Biochemist: This site on Streptococcus pyridoxal kinase mixes charged side chains with prolines, leucines and exposed loop backbone. How does a nanobody cover the greasy parts while satisfying the polar ones?

The target: MEFGGIKIGLLPTVSVAEKALDFIKQRPGVPVVLDPVLVCKETHDVAVSELCQELIRFFPHVSVITPNLPEAELLAGQEIKTLEDMKTAAQKLHDLGAPAVIIKGGNRLSQDKAVDVFYDGQNFTVLENPVIQGQNAGAGCTFASSIASHLVKGDELLPAVESSKAFVYRAIAQADQYGVRQYEANQNN

The starting nanobody: QVQLVESGGGLAKPGGSLRLSCVATGTTFKIAEAGWYRQAPGKDRELVAEIMIAGITYYADSVKGRFTISRDDAKNAVYLQMSDLKSEDTAVYYCNIFLRSRSGGRIEPSSYWGQGTRVTVSS

The predicted pose of the binder on its target:
């Protein structure tokens, strides 16, 4: 059985992570997007540091990692308070083996803009969208899955990231309009 | 075009040492990650040690404290120093190297395996 692309999300244990790592290492030609979800609170005996170390083992075998700010802080071992901190953290994650990094800043650095930093080992790209009030479950998962879909199609990485950020923004904006207009006809642009 | 040249296997006594070498030729790309695997007769291939581009290492529990993986980026080489050898270390050892290339705005990982080198530890 052949896979076109892989998106890796929540890995609840080191044992599950080991199996997922073995899976992607057997398929080096398949594009892989790692969403390094760090859900440490439910499993008492699995230390966050152990999961972070296991996730770093994935870095050489993936196409891109998509941490949010807290995840980037834990993986890079630094606080992130400014855009320059995001760039420094992206550089550190690349130095640990990730070929490309997109750090999802959200509204933490700017109240009116969702600010992300993309780094591909050569160039930094700052990506911004207006902040949409309200929370849509699965936005991060949708982002990572959209990137994987673009890579399966053969798109270059930065355009894939840009298109996926725009797609998630439009999906959140459209869902918000649909929720407010649920008494109206559903429309896709 | 990329070829792995493995060496350093052979016969050792318990408590002895061997040093395995794996040199990647036919590429100018830096090794992104490398590992040594082993396969004993009738068993599945298992990870022994791995080393990342930043020099971070990981070891199977069975070899921690006895084996050391290292790399020499100038030679595109990966080494496994095996010390305090035990009979259960008897296996064929395989080098695995991941390279990364950039082509057309894509980062393209590729994986290469050595042909295997036999290590026998017998009393």
């Amino acid at each position: 059985m052949e896979f076109g692309g892989i998106k890796i999300g929540l890995l609840p244990t080191v044992s599950v992570a080991e199996k997922a790592l073995d899976f992607i290492k057997q398929r080096p030609g398949v594009p892989v997007v790692l969403d390094p979800v760090l859900v440490c609170k439910e499993t008492h005996d699995v230390a966050v540091s152990e999961l972070c170390q296991e996730l770093i083992r994935f870095f050489p075998h993936v196409s891109v990692i998509t941490p949010n700010l807290p995840e980037a802080e834990l993986l890079a071992g630094q606080e992130i308070k400014t855009l320059e901190d995001m760039k420094t953290a992206a550089q550190k994650l690349h130095d640990l083996g990730a070929p490309a990094v997109i750090i999802k800043g959200g509204n933490r650095l700017s109240q009116d803009k969702a600010v992300d930093v993309f780094y591909d080992g050569q160039n930094f790209t700052v990506l911004e969208n207006p902040v949409i009030q309200g929370q849509n479950a699965g936005a991060g998962c949708t982002f990572a899955s959209s990137i994987a879909s673009h890579l399966v199609k053969g798109d270059e990485l930065l355009p894939a990231v840009e298109s996926s950020k725009a797609f998630v923004y439009r999906a959140i904006a459209q869902a918000d309009q649909y929720g407010v207009r649920q008494y109206e006809a559903n429309q896709n642009n | 075009q990329v070829q792995l040249v493995e060496s350093g296997g052979g016969l050792a006594k318990p408590g002895g040492s061997l040093r395995l070498s794996c040199v990647a030729t036919g590429t100018t790309f830096k090794i992104a990650e490398a590992g040594w695997y082993r396969q004993a007769p009738g068993k599945d291939r298992e990870l022994v040690a791995e080393i990342m581009i930043a020099g971070i290492t990981y070891y199977a529990d069975s070899v921690k404290g006895r084996f050391t993986i290292s790399r020499d980026d100038a030679k595109n080489a990966v080494y496994l120093q095996m010390s305090d050898l035990k009979s259960e270390d008897t296996a064929v050892y395989y080098c695995n190297i991941f390279l990364r290339s950039r082509s057309g705005g894509r980062i393209e990982p590729s994986s290469y395996w050595g042909q295997g080198t036999r290590v026998t530890v017998s009393s």

Structural biologist: We can take it swap by swap, comparing each step with the reference, the best design so far. All structures and binding changes here are computed, with none measured at the bench. Numbering is sequential along each chain, not an antibody scheme.

Biochemist: The nanobody's Glu50, in CDR2, forms salt bridges with the target's Lys25 and Arg57. What does Glu50→Gln do?

Structural biologist: It is predicted to bind more weakly. Gln50 hydrogen-bonds to Arg57, and the binder's Glu33 gains a hydrogen bond to target His61, but position 50 loses its salt bridges. A neutral amide probably serves these positive neighbours less well.

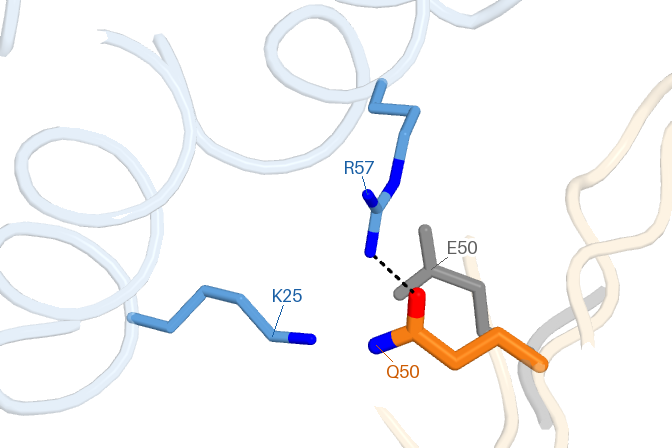
Glu50→Gln beside Lys25 and Arg57, with the old side chain gray, the new one orange and target residues blue. Each close-up shows one of several predicted models, with close polar atoms joined by dashes; the description keeps to bonds found in a majority of the models.

Biochemist: Gly105 in CDR3 grazes the target's Glu156 and Leu157. And Gly105→Glu?

Structural biologist: That ranks far worse, with no reliable docking arrangement. Repulsion from Glu156 or lost backbone flexibility could be responsible, but both are guesses.

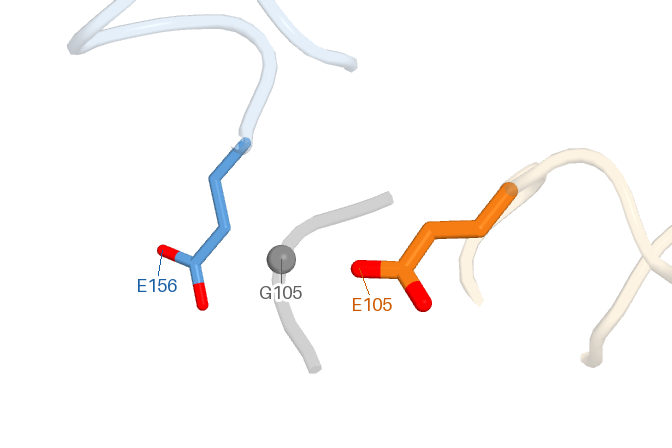
Gly105→Glu near target Glu156, with the variant laid onto the earlier pose.

Biochemist: Glu33 in CDR1 pairs with the target's Lys25 and rests against Pro60 and His61. What about Glu33→Ala?

Structural biologist: The swap is predicted to boost binding and becomes the reference. Ala33 keeps only the Pro60 contact. With the binder's Glu50 available to Lys25, another carboxylate may cost more to strip of water than its salt bridge repays.

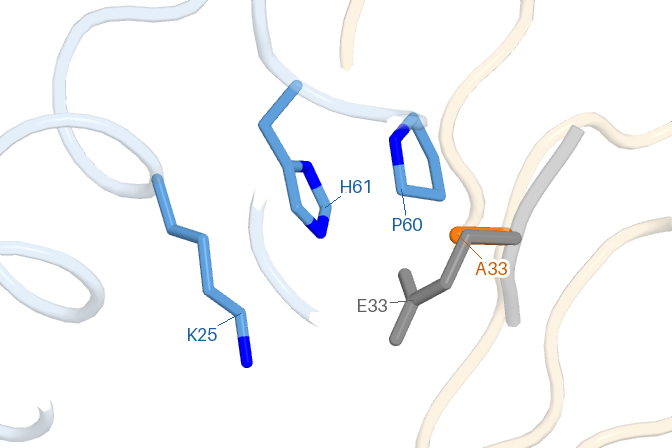
Glu33→Ala with target Lys25, Pro60 and His61.

Biochemist: Ser111 in CDR3 lies against target Pro28. How does Ser111→Tyr fare?

Structural biologist: It is predicted to impair binding greatly. Tyr111 touches the target's Lys25, Pro28 and His61, hydrogen-bonding to the histidine, so the contacts don't explain the loss. Perhaps its bulk disturbs how the loop sits.

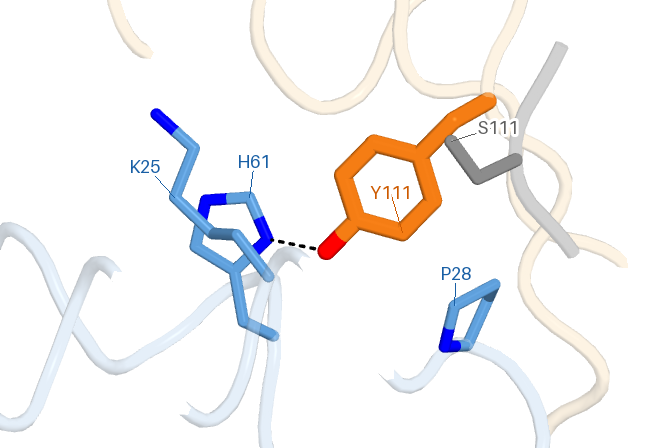
Ser111→Tyr with target Lys25, Pro28 and His61.

Biochemist: Consider Met52→Tyr + Phe98→Thr + Ser111→Leu. Met52 in CDR2 meets the target's Ile56, Arg57 and Pro60; Phe98 in CDR3 covers Lys25, Pro28 and His61; Ser111 touches Pro28.

Structural biologist: Much weaker binding is predicted. Tyr52 hydrogen-bonds to Arg57's backbone and keeps Pro60 but leaves Ile56. Thr98 reaches only Pro60, and Leu111 stays on Pro28. Losing the aromatic cover at 98 may hurt, though the swaps can't be separated.

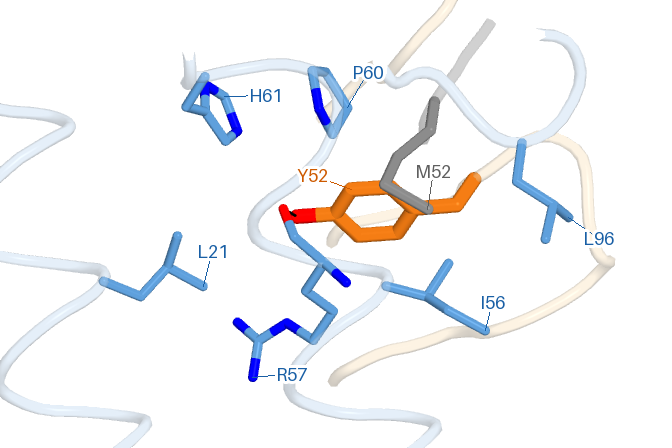
Met52→Tyr among target residues including Ile56, Arg57 and Pro60.

Biochemist: Tyr58 in CDR2 leans on target Arg57. What happens with Tyr58→Trp?

Structural biologist: Predicted binding is about the same, so the reference stays. Trp58 also leans on Arg57, while the binder's Arg100 loses a hydrogen bond to target Pro60's backbone. Either ring seems an adequate surface for the arginine.

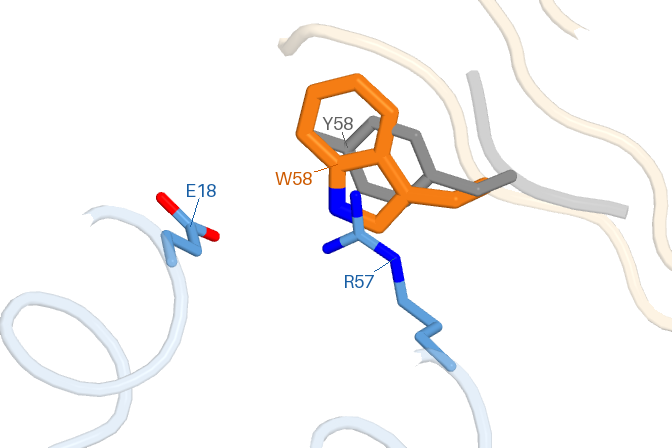
Tyr58→Trp near target Glu18 and Arg57.

Biochemist: And Ala54→Lys + Ile56→Trp + Ser111→Met? In CDR2, Ala54 touches target Leu96, and the binder's Ile56 just brushes the target's Ile56 and Leu96. Ser111 sits on Pro28.

Structural biologist: This ranks far worse. Lys54 meets Asp95 instead, Trp56 contacts the target's Ile56, Arg57 and Leu96, and Met111 retains Pro28. Crowding is plausible, including at 111 again, but no swap is isolated.

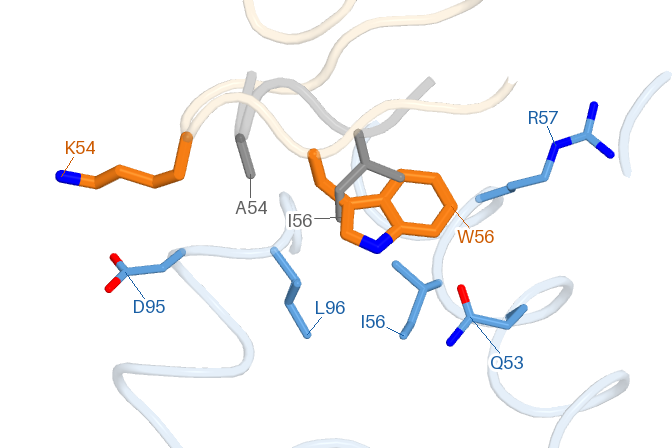
Ile56→Trp + Ala54→Lys near the target's Ile56, Arg57, Asp95 and Leu96.

Biochemist: Take Gly105→Phe + Arg106→Ser + Ser110→Ala, all in CDR3. Gly105 now shares a backbone hydrogen bond with target Leu157. Arg106 hydrogen-bonds to the Gly154 and Asp155 backbone and touches Glu156, while Ser110 skims Pro28.

Structural biologist: Together they are predicted to diminish binding. Phe105 only grazes target Ser63, and neither Ser106 nor Ala110 holds a lasting contact. The binder's Arg102 also loses its bond to Asp120, and Ile107 leaves Pro99, suggesting that the loop loosens as a unit.

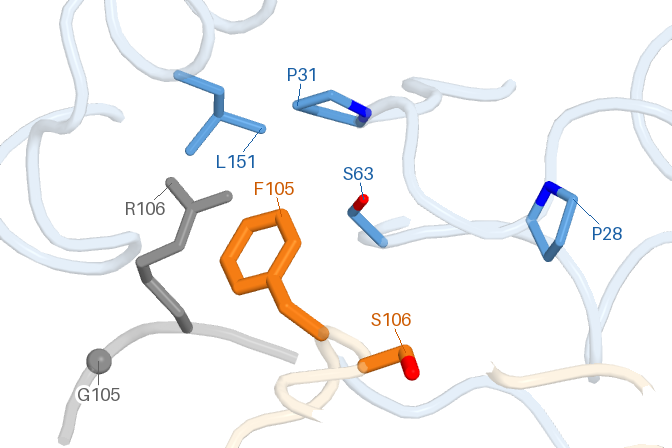
Gly105→Phe + Arg106→Ser near target Ser63 and Leu151, with the old binder laid onto the new pose.

Biochemist: What of Ile53→Phe + Tyr58→Arg + Arg102→Lys? Ile53 in CDR2 brushes the target's Asp95 and Gly97, Tyr58 rests on Arg57, and Arg102 in CDR3 hydrogen-bonds to Asp120's backbone.

Structural biologist: The variant is predicted to bind far more weakly. Phe53 settles against Gly97, but Arg58 puts positive charge beside Arg57, and Lys102 finds no stable partner. Repulsion and the lost bond could both contribute.

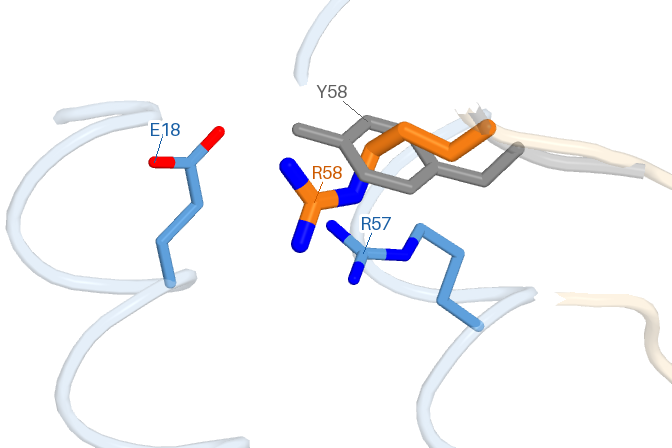
Tyr58→Arg near target Glu18 and Arg57.

Biochemist: How about Phe98→Tyr + Arg102→Phe + Ser110→Asp? The old residues respectively cover the target's Lys25, Pro28 and His61, bond to Asp120's backbone, and skim Pro28.

Structural biologist: It ranks worse. Tyr98 hydrogen-bonds to Lys25's backbone and keeps His61 but loses Pro28. Phe102 scarcely reaches Asp120, and Asp110 remains marginal. Possibly Phe102 surrenders a bond without gaining packing, though the others may share the blame.

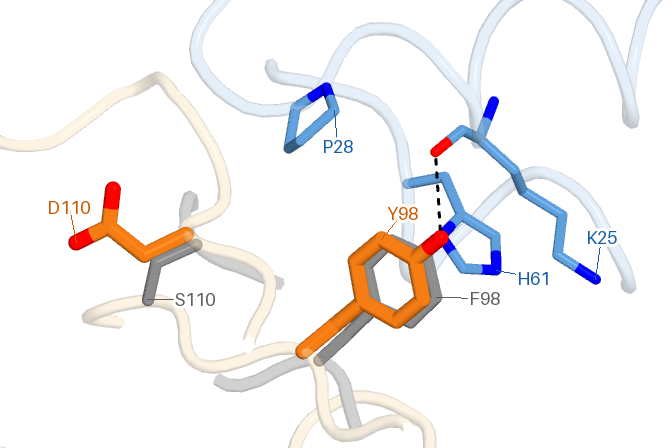
Phe98→Tyr + Ser110→Asp with target Lys25, Pro28 and His61.

Biochemist: Back to Ser111, against target Pro28. What does Ser111→His give?

Structural biologist: Weaker predicted binding. His111 still touches Pro28 and adds nothing. Every larger residue tried here, alone or in company, accompanies a loss, so I infer that a small one fits best.

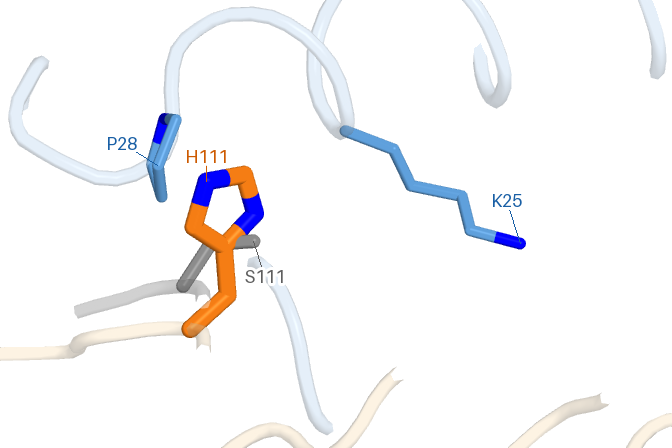
Ser111→His with target Lys25 and Pro28.

Biochemist: Then Tyr58→Phe + Arg106→Ser + Ser110→Phe? Tyr58 lies on target Arg57, Arg106 grips the loop from Gly154 to Glu156, and Ser110 brushes Pro28.

Structural biologist: The set is predicted to impair binding. Phe58 keeps Arg57, but Ser106 and Phe110 have no persistent contacts. The binder's Arg100, Arg102 and Ile107 lose interactions with Gly97, Asp120 and Pro99, respectively. Both Ser106 variants loosen this way, hinting that Arg106 anchors CDR3, although both also alter 110.

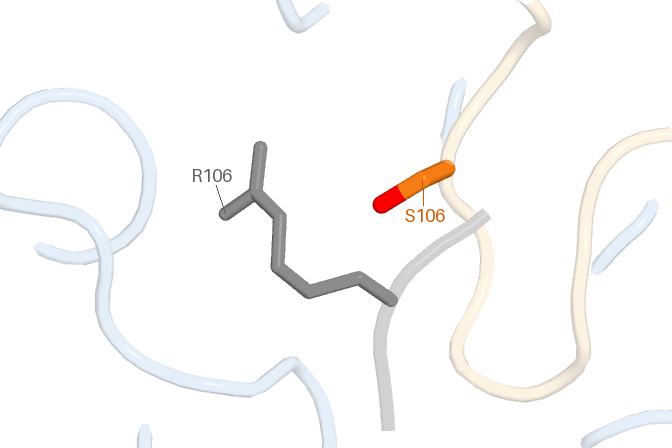
Arg106→Ser, with the old binder laid onto the new pose and no target residue close enough to draw.

Biochemist: Consider Phe98→Tyr + Arg100→Leu + Pro109→Tyr in CDR3. Phe98 covers the target's Lys25, Pro28 and His61. Arg100 hydrogen-bonds to the Pro60 and Gly97 backbone and touches Pro99, while Pro109 grazes Pro28 and Gly29.

Structural biologist: That ranks far worse, and the placement is too uncertain to read contacts from. Leucine can't donate arginine's side-chain hydrogen bonds, which is one possible cause.

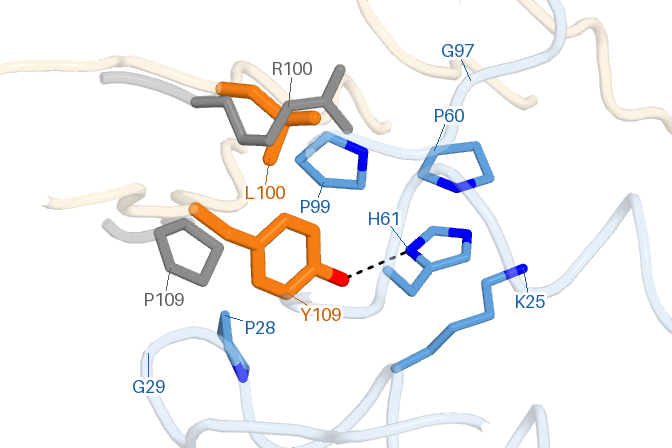
Arg100→Leu + Pro109→Tyr near target Pro28, Gly29, Pro60, Gly97 and Pro99.

Biochemist: And Met52→Leu + Arg102→Trp + Ile107→Val? Met52 meets the target's Ile56, Arg57 and Pro60, Arg102 bonds to Asp120's backbone, and Ile107 in CDR3 touches Pro99.

Structural biologist: This is predicted to bind more tightly and becomes the reference, with Ala33 retained. Leu52 contacts target Ile56, Val107 keeps Pro99, and Trp102 spreads across Pro99, Ala100, Asp120 and Leu157. The binder's Tyr58 and Arg106 gain hydrogen bonds to the backbone of Gln53 and Leu151, respectively. The indole may cover a largely nonpolar patch that Lys102 and Phe102 miss, but credit belongs to the trio.

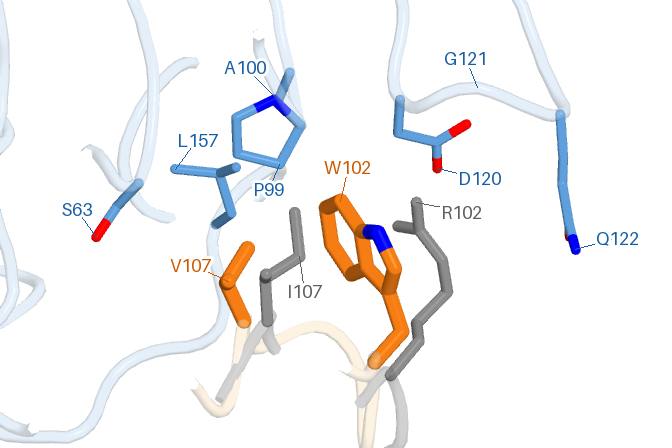
Arg102→Trp + Ile107→Val near target Ser63, Pro99, Ala100, Asp120 and Leu157.

Biochemist: Pro109 now rests against target Pro28. What does Pro109→Thr do?

Structural biologist: It is predicted to improve binding and is carried forward. Thr109 only brushes the target's Pro28, Gly29 and Pro60, so contacts don't account for the gain. Removing proline's backbone constraint may let CDR3 settle better.

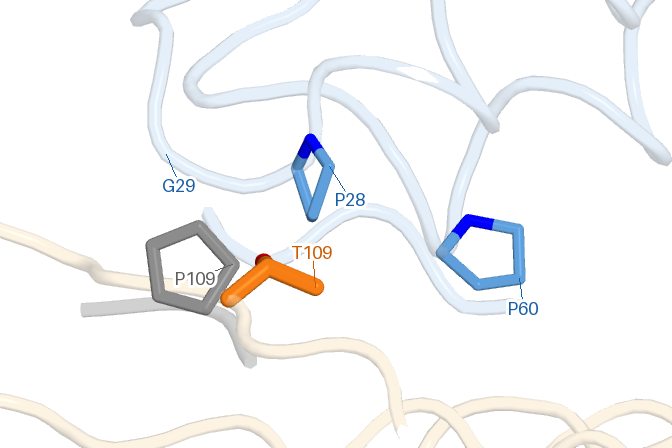
Pro109→Thr with target Pro28, Gly29 and Pro60.

Biochemist: Which design comes out best overall?

Structural biologist: The one with Glu33→Ala + Met52→Leu + Arg102→Trp + Ile107→Val + Pro109→Thr. It ranks far better than the start, with a confidently modelled interface.

Its sequence: QVQLVESGGGLAKPGGSLRLSCVATGTTFKIAAAGWYRQAPGKDRELVAEILIAGITYYADSVKGRFTISRDDAKNAVYLQMSDLKSEDTAVYYCNIFLRSWSGGRVETSSYWGQGTRVTVSS

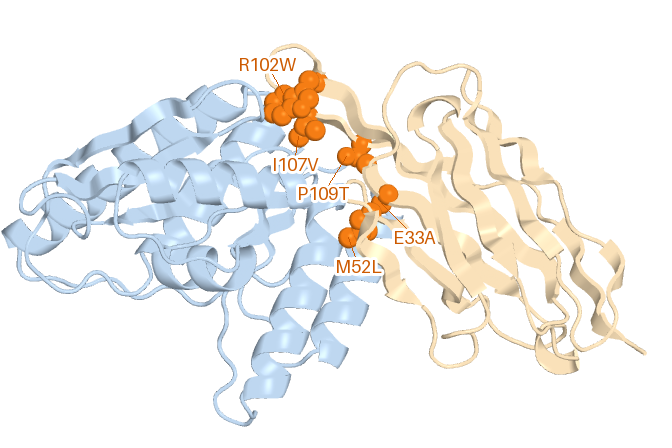
The final complex, target pale blue and binder pale orange, with side chains that differ from the start as orange spheres.

Biochemist: So what does this target want from a binder?

Structural biologist: The predictions favor an acid at binder position 50 for the target's Lys25 and Arg57, with framework Tyr37 hydrogen-bonding to Lys25 and a small Ala33 against Pro60. The favored design sets aromatic rings at 58 and 98 against Arg57 and His61, and nonpolar Leu52 and Ala54 against the target's Ile56 and Leu96.

In CDR3, it uses Arg100, Gly105 and Arg106 to hydrogen-bond to target backbone, Trp102 and Val107 to cover Pro99, and threonine in place of proline at 109. Several of these preferences rest only on combined swaps. The predictions argue against neutralizing Glu50, putting glutamate at 105 or enlarging Ser111, and more tentatively against removing the loop's arginines at 100 and 106 or placing positive charge beside target Arg57.